# Antibody Fv variants against a bacterial DUF2442 domain-containing protein

Target, a bacterial DUF2442 domain-containing protein: MIQGKSVEINENYLQIEVMDGRIISIPLSWYTPLVLASSEQREQFRFIARNTMIEWEDLDLHLDIEEMFRVNLEQAA

Starting Fv, with the heavy (HC) and light (LC) chains each numbered sequentially: VH: QVQLVQSGAEVKKPGASVKVSCKASGYTFTDHSIHWVRQAPGQGLEWMGRIVIKTNSIKYAPRLQDRVTMTRDTSTSTVYMELSSLRSEDTAVYYCARDEDTSMDYWGQGTTVTVSS VL: DVVMTQSPLSLPVTLGQPASISCKSSQSLYRLGIAKNLNWFQQRPGQSPRRLIYWASTRASGVPDRFSGSGSGTDFTLKISRVEAEDVGVYYCMQSLYSPRTFGQGTRLEIK

In silico complex, binder last:
Amino acid sequence: MIQGKSVEINENYLQIEVMDGRIISIPLSWYTPLVLASSEQREQFRFIARNTMIEWEDLDLHLDIEEMFRVNLEQAA
Amino acid sequence: QVQLVQSGAEVKKPGASVKVSCKASGYTFTDHSIHWVRQAPGQGLEWMGRIVIKTNSIKYAPRLQDRVTMTRDTSTSTVYMELSSLRSEDTAVYYCARDEDTSMDYWGQGTTVTVSS
Amino acid sequence: DVVMTQSPLSLPVTLGQPASISCKSSQSLYRLGIAKNLNWFQQRPGQSPRRLIYWASTRASGVPDRFSGSGSGTDFTLKISRVEAEDVGVYYCMQSLYSPRTFGQGTRLEIK
């Protein structure tokens, strides 16, 4: 179980830190709702499901953190 | 115990409006969105919209967006759904439901709205 | 709107036998990292709907383990391993990825 600790968003990347200290950077363009969102909307998120998922309620966007790390690890190999 | 208690049944004429209340208890009201779902007699479920309590962000079903208004009162932990310009096909049971895990984990008891001429 | 199509619409089942309900979406509910936004609800006669399954396969609290959900993309299935008398009712799938949220037309489960 991979649990989220923090989220940061800039113009180009969604960055997720997890409880074990790893950080993943994902192109923001992968998630159109975040690209189109205001900075206020981007900051209105919460961790749910024992911090395994990130929810942006206003954007109807839900991200599975383990799934995102699994794909990134496969690519880095 | 999480509870959603809805206002009582309503009988309305075509062209009128109805406002249904949904009072939440047993949890931190601002931590969960509330959905409204209706069910015509003998028919399936139709999502009407949802309101994010914390931010007051609202999404309506496009079919209804010109006639439905959702509001909330955080001081009384109550959500309201108002449907205007009622038609006979709006006869239904109207449910409120709490959002949890991208789903609806607790449902109100339902409010029957009958529109008859 | 994403159309959710359930089959069968009427499902007579003998007590103790398995049951299976299909739910197909008109658009894929898969996107990398995005949670599977497929839900199952049970509505017993005269009652409000009750959540059974969320995220395609996660059982809600208090739901017996004879209920299971599976699937991804456009094809999802609810299974009951051994139908009991209390399982009579209408079962709905719902997608929650796209706005508006949309339900299947329902599957009426009866004991024959």
């Amino acid at each position: 179980m991979i649990q989220g600790k923090s989220v940061e968003i800039n113009e180009n990347y969604l960055q997720i830190e997890v409880m074990d200290g790893r950080i993943i950077s994902i192109p923001l363009s992968w998630y159109t709702p975040l690209v189109l969102a205001s900075s206020e909307q981007r900051e209105q998120f919460r961790f749910i499901a024992r911090n395994t998922m990130i929810e942006w309620e206003d954007l109807d966007l839900h991200l599975d953190i383990e799934e995102m790390f699994r794909v990134n690890l496969e690519q880095a190999a | 115990q999480v509870q959603l208690v809805q206002s009582g049944a309503e009988v309305k004429k075509p062209g009128a409006s109805v406002k249904v209340s949904c009072k939440a208890s047993g949890y931190t009201f601002t931590d969960h969105s509330i959905h409204w779902v209706r069910q015509a007699p003998g028919q399936g479920l139709e999502w009407m919209g949802r309101i994010v309590i914390k931010t007051n962000s609202i999404k309506y079903a496009p079919r209804l967006q010109d006639r439905v208004t959702m509001t909330r009162d955080t001081s009384t932990s109550t959500v309201y759904m108002e449907l205007s310009s009622l038609r006979s096909e709006d006869t239904a049971v109207y449910y409120c439901a709490r959002d949890e895990d991208t789903s609806m984990d607790y449902w109100g008891q339902g409010t029957t709205v009958t529109v008859s001429s | 709107d994403v159309v959710m199509t359930q089959s069968p619409l009427s499902l007579p089942v003998t007590l103790g036998q398995p049951a299976s309900i299909s739910c197909k979406s008109s658009q894929s509910l898969y996107r990398l990292g995005i949670a599977k936004n497929l839900n199952w609800f049970q509505q017993r006669p005269g009652q409000s709907p009750r959540r059974l399954i969320y995220w395609a396969s996660t059982r809600a609290s208090g739901v017996p383990d004879r209920f299971s959900g599976s699937g991804s993309g456009t094809d999802f299935t609810l299974k009951i391993s051994r139908v009991e008398a209390e399982d009579v009712g209408v079962y709905y799938c719902m997608q929650s990825l796209y706005s508006p949220r949309t339900f299947g037309q329902g599957t009426r489960l009866e004991i024959k």

Every structure and outcome here was computed, and none was measured at the bench.

1. LC p.Gly33Lys replaced a CDR-L1 glycine whose backbone hydrogen-bonded to that of target Asp64. Predicted binding was far weaker than for the starting design, which remained the reference. The variant could not be placed reliably on the target, so its contacts offered no explanation.

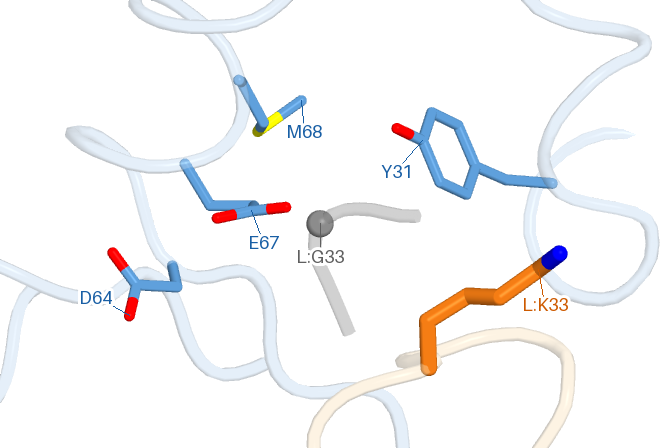
LC p.Gly33Lys laid onto the reference pose, with the old residue in gray, the new one in orange and target Tyr31, Asp64, Glu67 and Met68 in blue. Dashes in these pictures mark polar contacts in a single prediction; a bond that most other predictions lack is treated as absent in the text.

2. HC p.Arg50Tyr + p.Ser57Arg changed CDR-H2, where HC Arg50 hydrogen-bonded to the backbone of target Glu57 and formed a salt bridge with target Asp60, while HC Ser57 rested against target Asp58. The pair weakened predicted binding. No dependable binding geometry emerged. Losing the arginine's polar contacts was a plausible cause, but the effects of the two substitutions could not be separated.

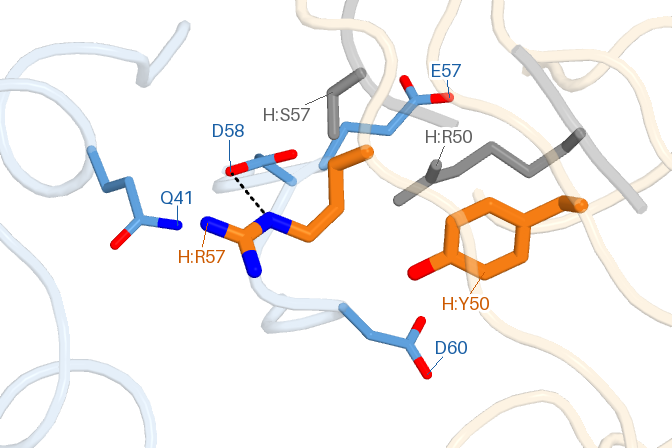
HC p.Arg50Tyr + p.Ser57Arg, with target Gln41, Glu57, Asp58 and Asp60.

3. LC p.Leu32Pro altered a CDR-L1 residue that lay against target Trp30 and Val71 and hydrogen-bonded through its backbone to target Tyr31. Predicted binding was stronger, and this variant became the reference. Proline made the same contacts, so the gain may have come from its ring holding the loop in a suitable conformation.

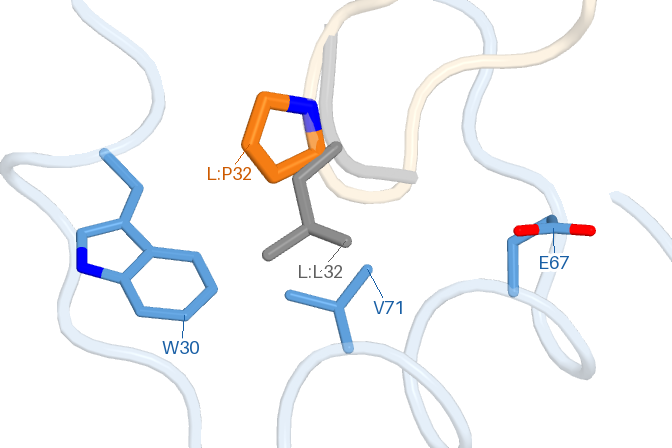
LC p.Leu32Pro, with target Trp30, Glu67 and Val71.

4. LC p.Ala35Thr enlarged a CDR-L1 alanine that touched target Met53 and shared a main-chain hydrogen bond with target His62. The result was weaker predicted binding. Threonine lost those contacts and only grazed target Glu67, although LC Tyr30 now reached target Asn72. A branched side chain probably did not fit so close to the target's strands and displaced the loop.

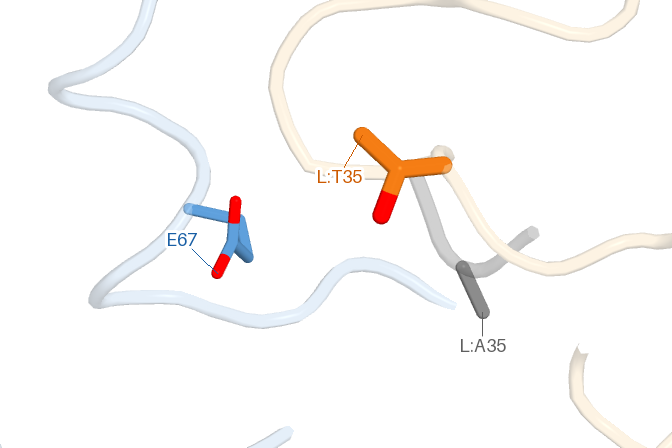
LC p.Ala35Thr near target Glu67, with the reference laid onto the variant's pose.

5. HC p.Asp31Glu lengthened a CDR-H1 residue that just brushed target Arg46. Predicted binding was essentially unchanged, and aspartate was kept. The glutamate hydrogen-bonded to that arginine through its backbone, suggesting that the longer side chain added little.

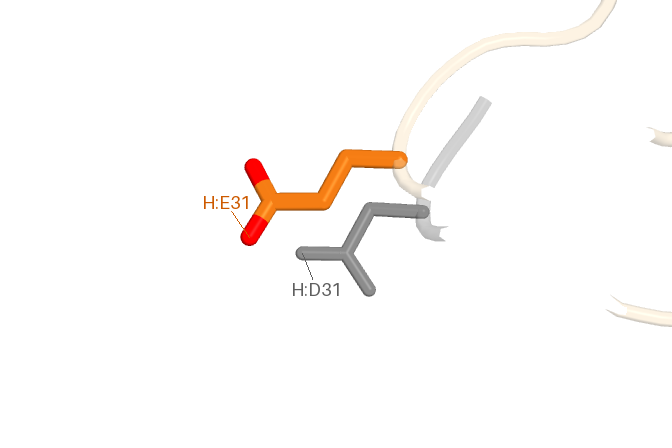
HC p.Asp31Glu, with no target residue close enough to be drawn.

6. HC p.Thr55Arg replaced a CDR-H2 threonine that sat against target Asp58 and hydrogen-bonded to it. Predicted binding stayed about level, so the reference stood. Arginine touched target Gln44 and Asp58 and formed salt bridges with target Glu57 and Asp58, while LC Tyr30 met target Gln75. The new charge pairing may merely have compensated for the threonine's hydrogen bond.

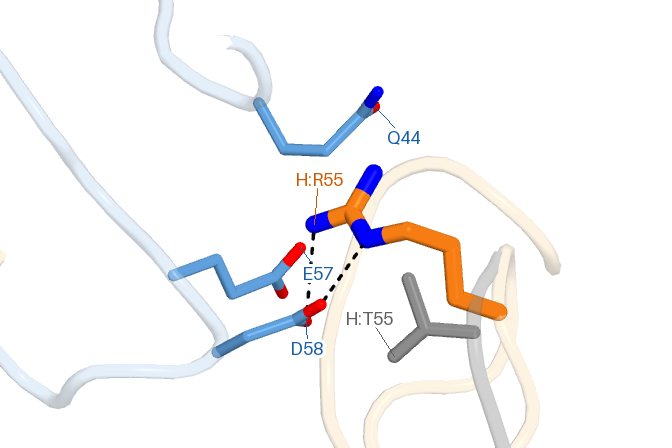
HC p.Thr55Arg, with target Gln44, Glu57 and Asp58.

7. LC p.Tyr30Val removed a CDR-L1 ring in marginal contact with target Val71. This made little difference to predicted binding and was not retained. Valine found no consistent partner, as might be expected of a position at the rim of the interface.

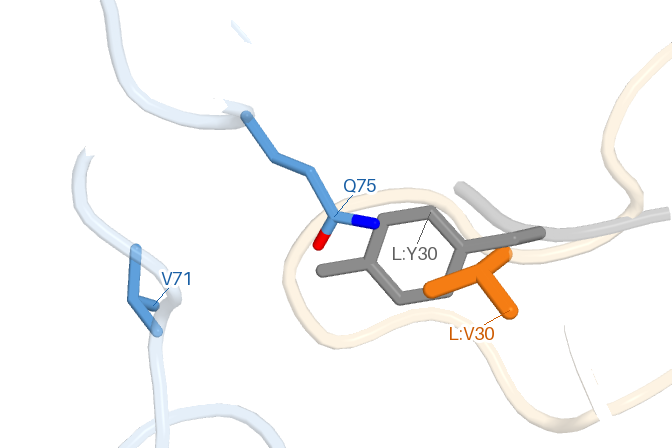
LC p.Tyr30Val, with target Val71 and Gln75.

8. HC p.Glu100Leu took the charge from a CDR-H3 residue that had no persistent contact with the target. Predicted binding was comparable to that of the reference, which was kept. Leucine did not engage the target either, so the chemistry here seemed to matter little.

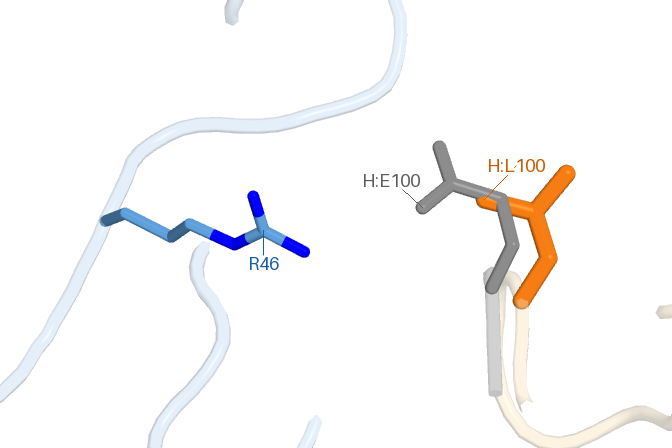
HC p.Glu100Leu, with target Arg46.

9. LC p.Ile34Phe put a ring in CDR-L1 where isoleucine nestled against target Tyr31 and Leu61. There was no clear change in predicted binding, and isoleucine stayed. Phenylalanine kept those partners and added target Leu63, while LC Tyr30 reached target Gln75. Isoleucine probably already covered the useful part of this hydrophobic surface.

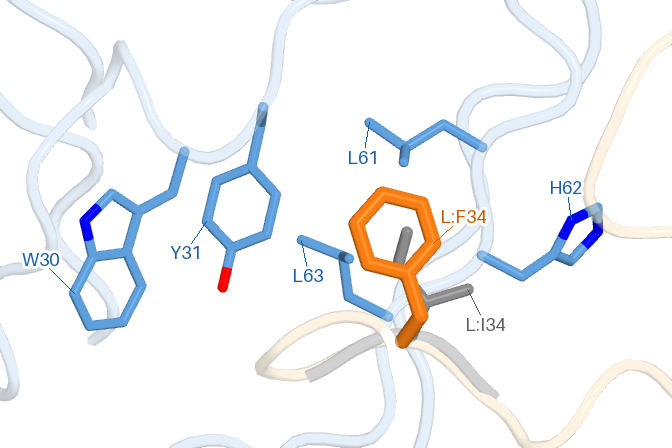
LC p.Ile34Phe, with target Trp30, Tyr31, Leu61, His62 and Leu63.

10. HC p.Ser57Val changed a CDR-H2 serine that, in the current reference, only skimmed target Asp58. Predicted binding became stronger, and the substitution joined LC Pro32 in a new reference. Valine settled against target Asp58, HC Arg50 leaned on target Asp60, and LC Tyr30 contacted target Asn72 and Gln75. HC Lys59 lost its packing and salt bridge with target Asp60, while HC Asp99 was no longer near the like charge of target Glu57. A snugger fit and reduced repulsion may have outweighed the lost ion pair.

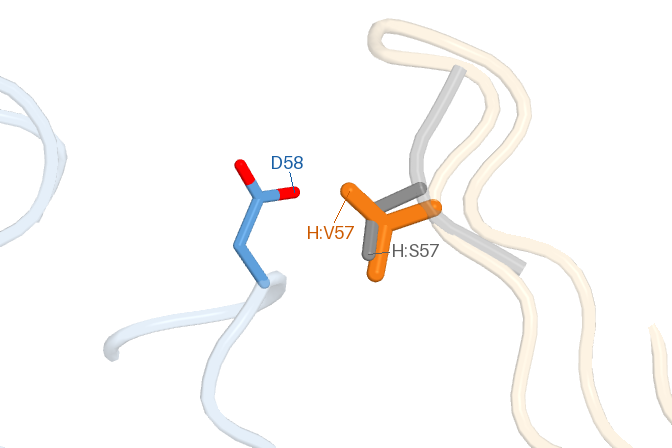
HC p.Ser57Val, with target Asp58.

11. HC p.Arg50Asp reversed the charge of the CDR-H2 arginine that hydrogen-bonded to the backbone of target Glu57 and lay against target Asp60 in a salt bridge. Predicted binding was much weaker. Aspartate made no lasting contact. It was presumably too short to reach, could not donate the hydrogen bond, and was repelled by this acidic stretch of the target.

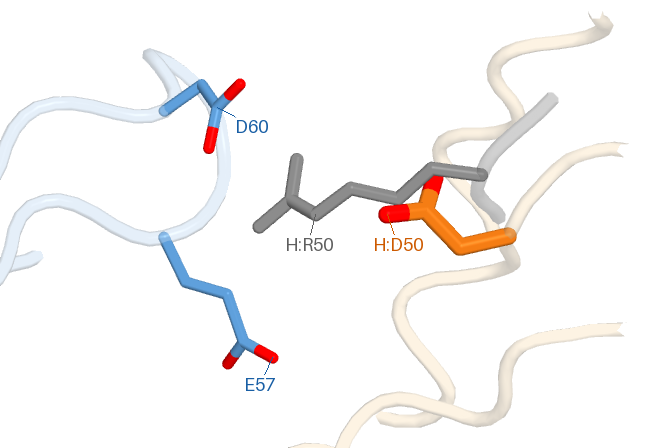
HC p.Arg50Asp, with target Glu57 and Asp60.

12. HC p.Thr55Lys exchanged the CDR-H2 threonine that touched and hydrogen-bonded to target Asp58. This variant had weaker predicted binding. Lysine still touched the aspartate but made neither a hydrogen bond nor a salt bridge, and HC Val57 lost contact with the same residue. Unlike arginine in variant 6, lysine apparently offered nothing in return for the hydroxyl, so positive charge alone seemed insufficient.

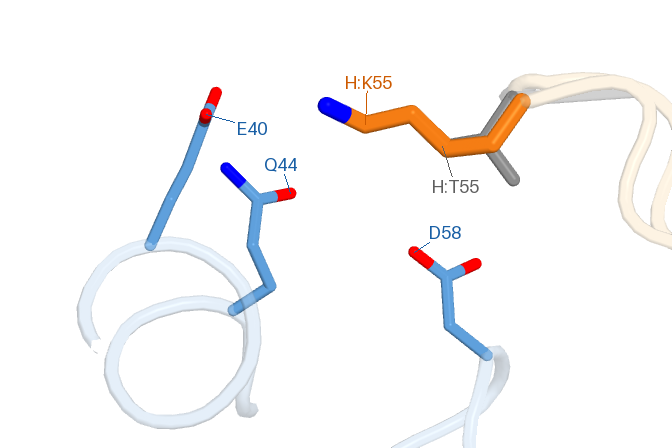
HC p.Thr55Lys, with target Glu40, Gln44 and Asp58.

13. LC p.Arg31Phe replaced a CDR-L1 arginine that donated a hydrogen bond to the backbone of target Trp30. Predicted binding held roughly steady, and arginine was retained. Phenylalanine lay against target Trp30 and Tyr31, in what looked like an even trade of polar for aromatic contact.

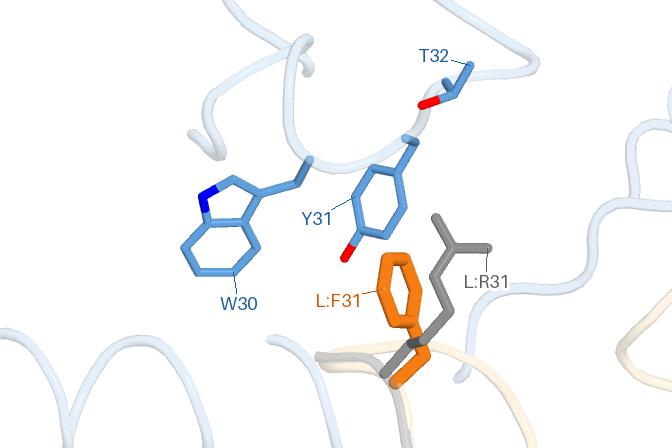
LC p.Arg31Phe, with target Trp30, Tyr31 and Thr32.

14. LC p.Gly33His added a side chain in CDR-L1 where glycine offered only its main-chain hydrogen bond to target Asp64. Predicted binding was about the same, leaving the reference in place. Histidine preserved that bond, packed among target Ile26, Trp30, Tyr31, Glu67 and Met68, and hydrogen-bonded to target Tyr31 and, through its backbone, target Glu67. The backbone of HC Asp31 also bonded to target Arg46. Losses elsewhere may have cancelled these gains: HC Arg50 gave up its salt bridge, and LC Tyr30 and LC Arg31 their hydrogen bonds to the target's backbone.

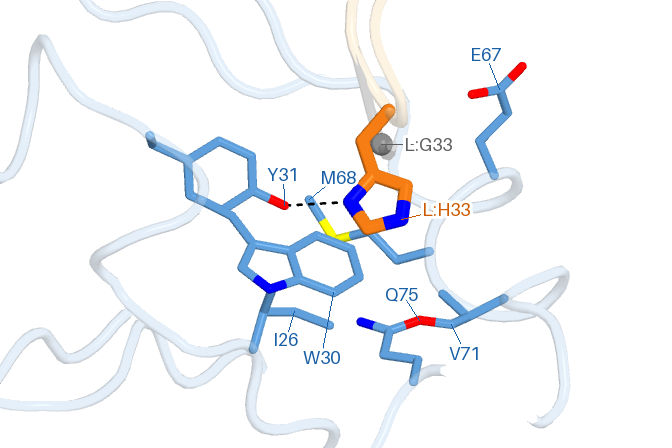
LC p.Gly33His, with target residues including Ile26, Trp30, Tyr31, Glu67 and Met68.

15. LC p.Arg31Ser + p.Ala35Asn changed both the CDR-L1 arginine bonded to the backbone of target Trp30 and the alanine that touched target Met53 and paired with the main chain of target His62. Predicted binding came out weaker. Serine had no stable partner, asparagine only brushed target Glu67, and LC Ile34 parted from target Tyr31. The resemblance to variant 4 suggested crowding at LC position 35, although the serine may also have contributed.

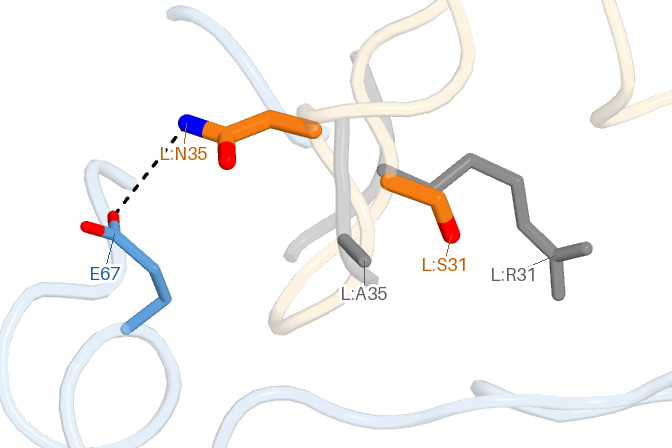
LC p.Arg31Ser + p.Ala35Asn and target Glu67, with the reference laid onto the variant's pose.

16. HC p.Asp99Gln + LC p.Gly33Phe replaced a CDR-H3 aspartate near the like charge of target Glu55 and the CDR-L1 glycine bonded to the main chain of target Asp64. Together they gave stronger predicted binding, and both passed into the reference. Glutamine lightly touched target Glu55 and His62. Phenylalanine kept the main-chain bond and fitted against target Ile26, Trp30, Glu67 and Met68. Elsewhere, HC Asp31 gained a backbone hydrogen bond to target Arg46 and LC Ala35 packed against target His62, while HC Arg50 lost its salt bridge and LC Tyr30 left target Asn72 and Gln75. Relieved repulsion, burial of a ring on a largely hydrophobic patch, or both could explain the gain, since neither substitution was tried alone.

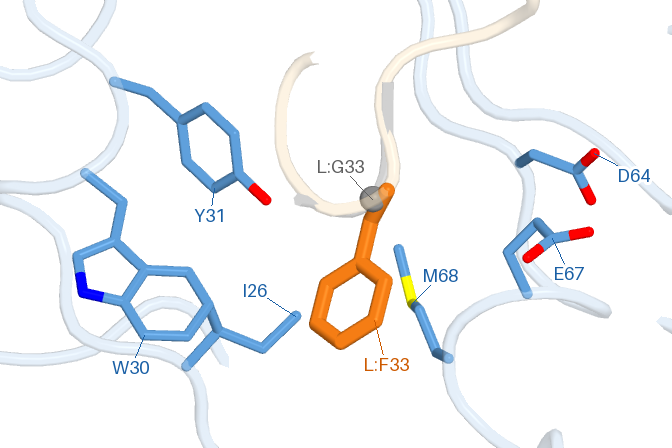
LC p.Gly33Phe, with target Ile26, Trp30, Tyr31, Asp64, Glu67 and Met68.

17. HC p.Val52His introduced a larger, polar residue in CDR-H2 where valine rested on target Glu57. Predicted binding was far weaker. Histidine nevertheless touched and hydrogen-bonded to target Glu57 and Asp58, HC Arg50 regained its salt bridge and bonded to the backbone of target Asp58, and HC Gln99 bonded to target Glu57. However, HC Thr55 and HC Val57 no longer packed against target Asp58, and HC Asp31 lost its bond to target Arg46. The ring may have disturbed a close fit, though the contacts did not fully explain so large a loss.

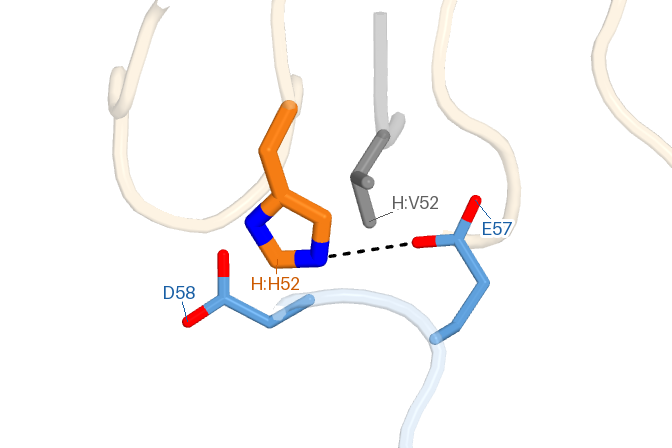
HC p.Val52His, with target Glu57 and Asp58.

The best design overall was variant 16, which carried HC p.Ser57Val + HC p.Asp99Gln + LC p.Leu32Pro + LC p.Gly33Phe. Its predicted binding was far stronger than that of the starting design, and its interface was modelled with confidence.

Final sequence: VH: QVQLVQSGAEVKKPGASVKVSCKASGYTFTDHSIHWVRQAPGQGLEWMGRIVIKTNVIKYAPRLQDRVTMTRDTSTSTVYMELSSLRSEDTAVYYCARQEDTSMDYWGQGTTVTVSS VL: DVVMTQSPLSLPVTLGQPASISCKSSQSLYRPFIAKNLNWFQQRPGQSPRRLIYWASTRASGVPDRFSGSGSGTDFTLKISRVEAEDVGVYYCMQSLYSPRTFGQGTRLEIK

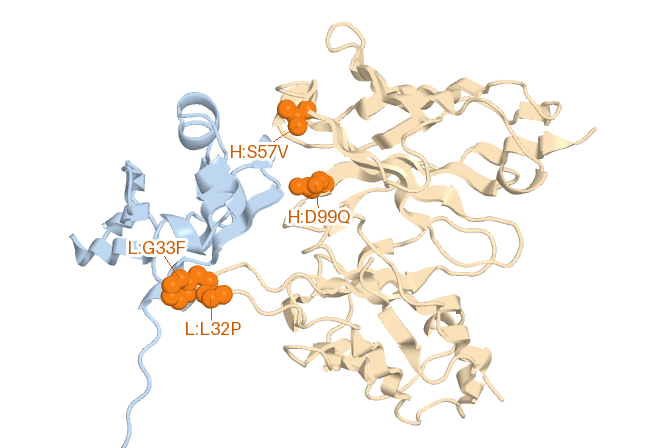
The whole final complex, with the target in pale blue, the binder in pale orange and the side chains that differ from the start as orange spheres.

On the heavy chain, the predictions favored a close fit to target Glu57, Asp58 and Asp60. This meant arginine at HC 50, which kept its hydrogen bond to the target's backbone even without its salt bridge, compact valines at HC 52 and HC 57, and a hydrogen-bonding threonine at HC 55, where arginine did about as well. The untested HC Ser33 and LC Arg101 also engaged this acidic stretch. Neutral glutamine at HC 99 was favored in combination with LC Phe33.

On the light chain, the predictions favored a CDR-L1 that paired with the main chain of target His62 and Asp64 and covered the hydrophobic surface around target Trp30. That called for proline at LC 32, phenylalanine at LC 33 as part of the same combination, a hydrophobic residue at LC 34 and a small alanine at LC 35. LC Trp55 against target Ala49 and Met53, and HC Thr102 against target His62, added further packing but were never varied.

The predictions argued against an acid at HC 50, lysine at LC 33 or HC 55, and extra bulk at HC 52 or LC 35. They gave little reward for the single substitutions at HC 31, HC 100, LC 30 and LC 31, and additional hydrogen bonds or salt bridges did not by themselves ensure stronger predicted binding.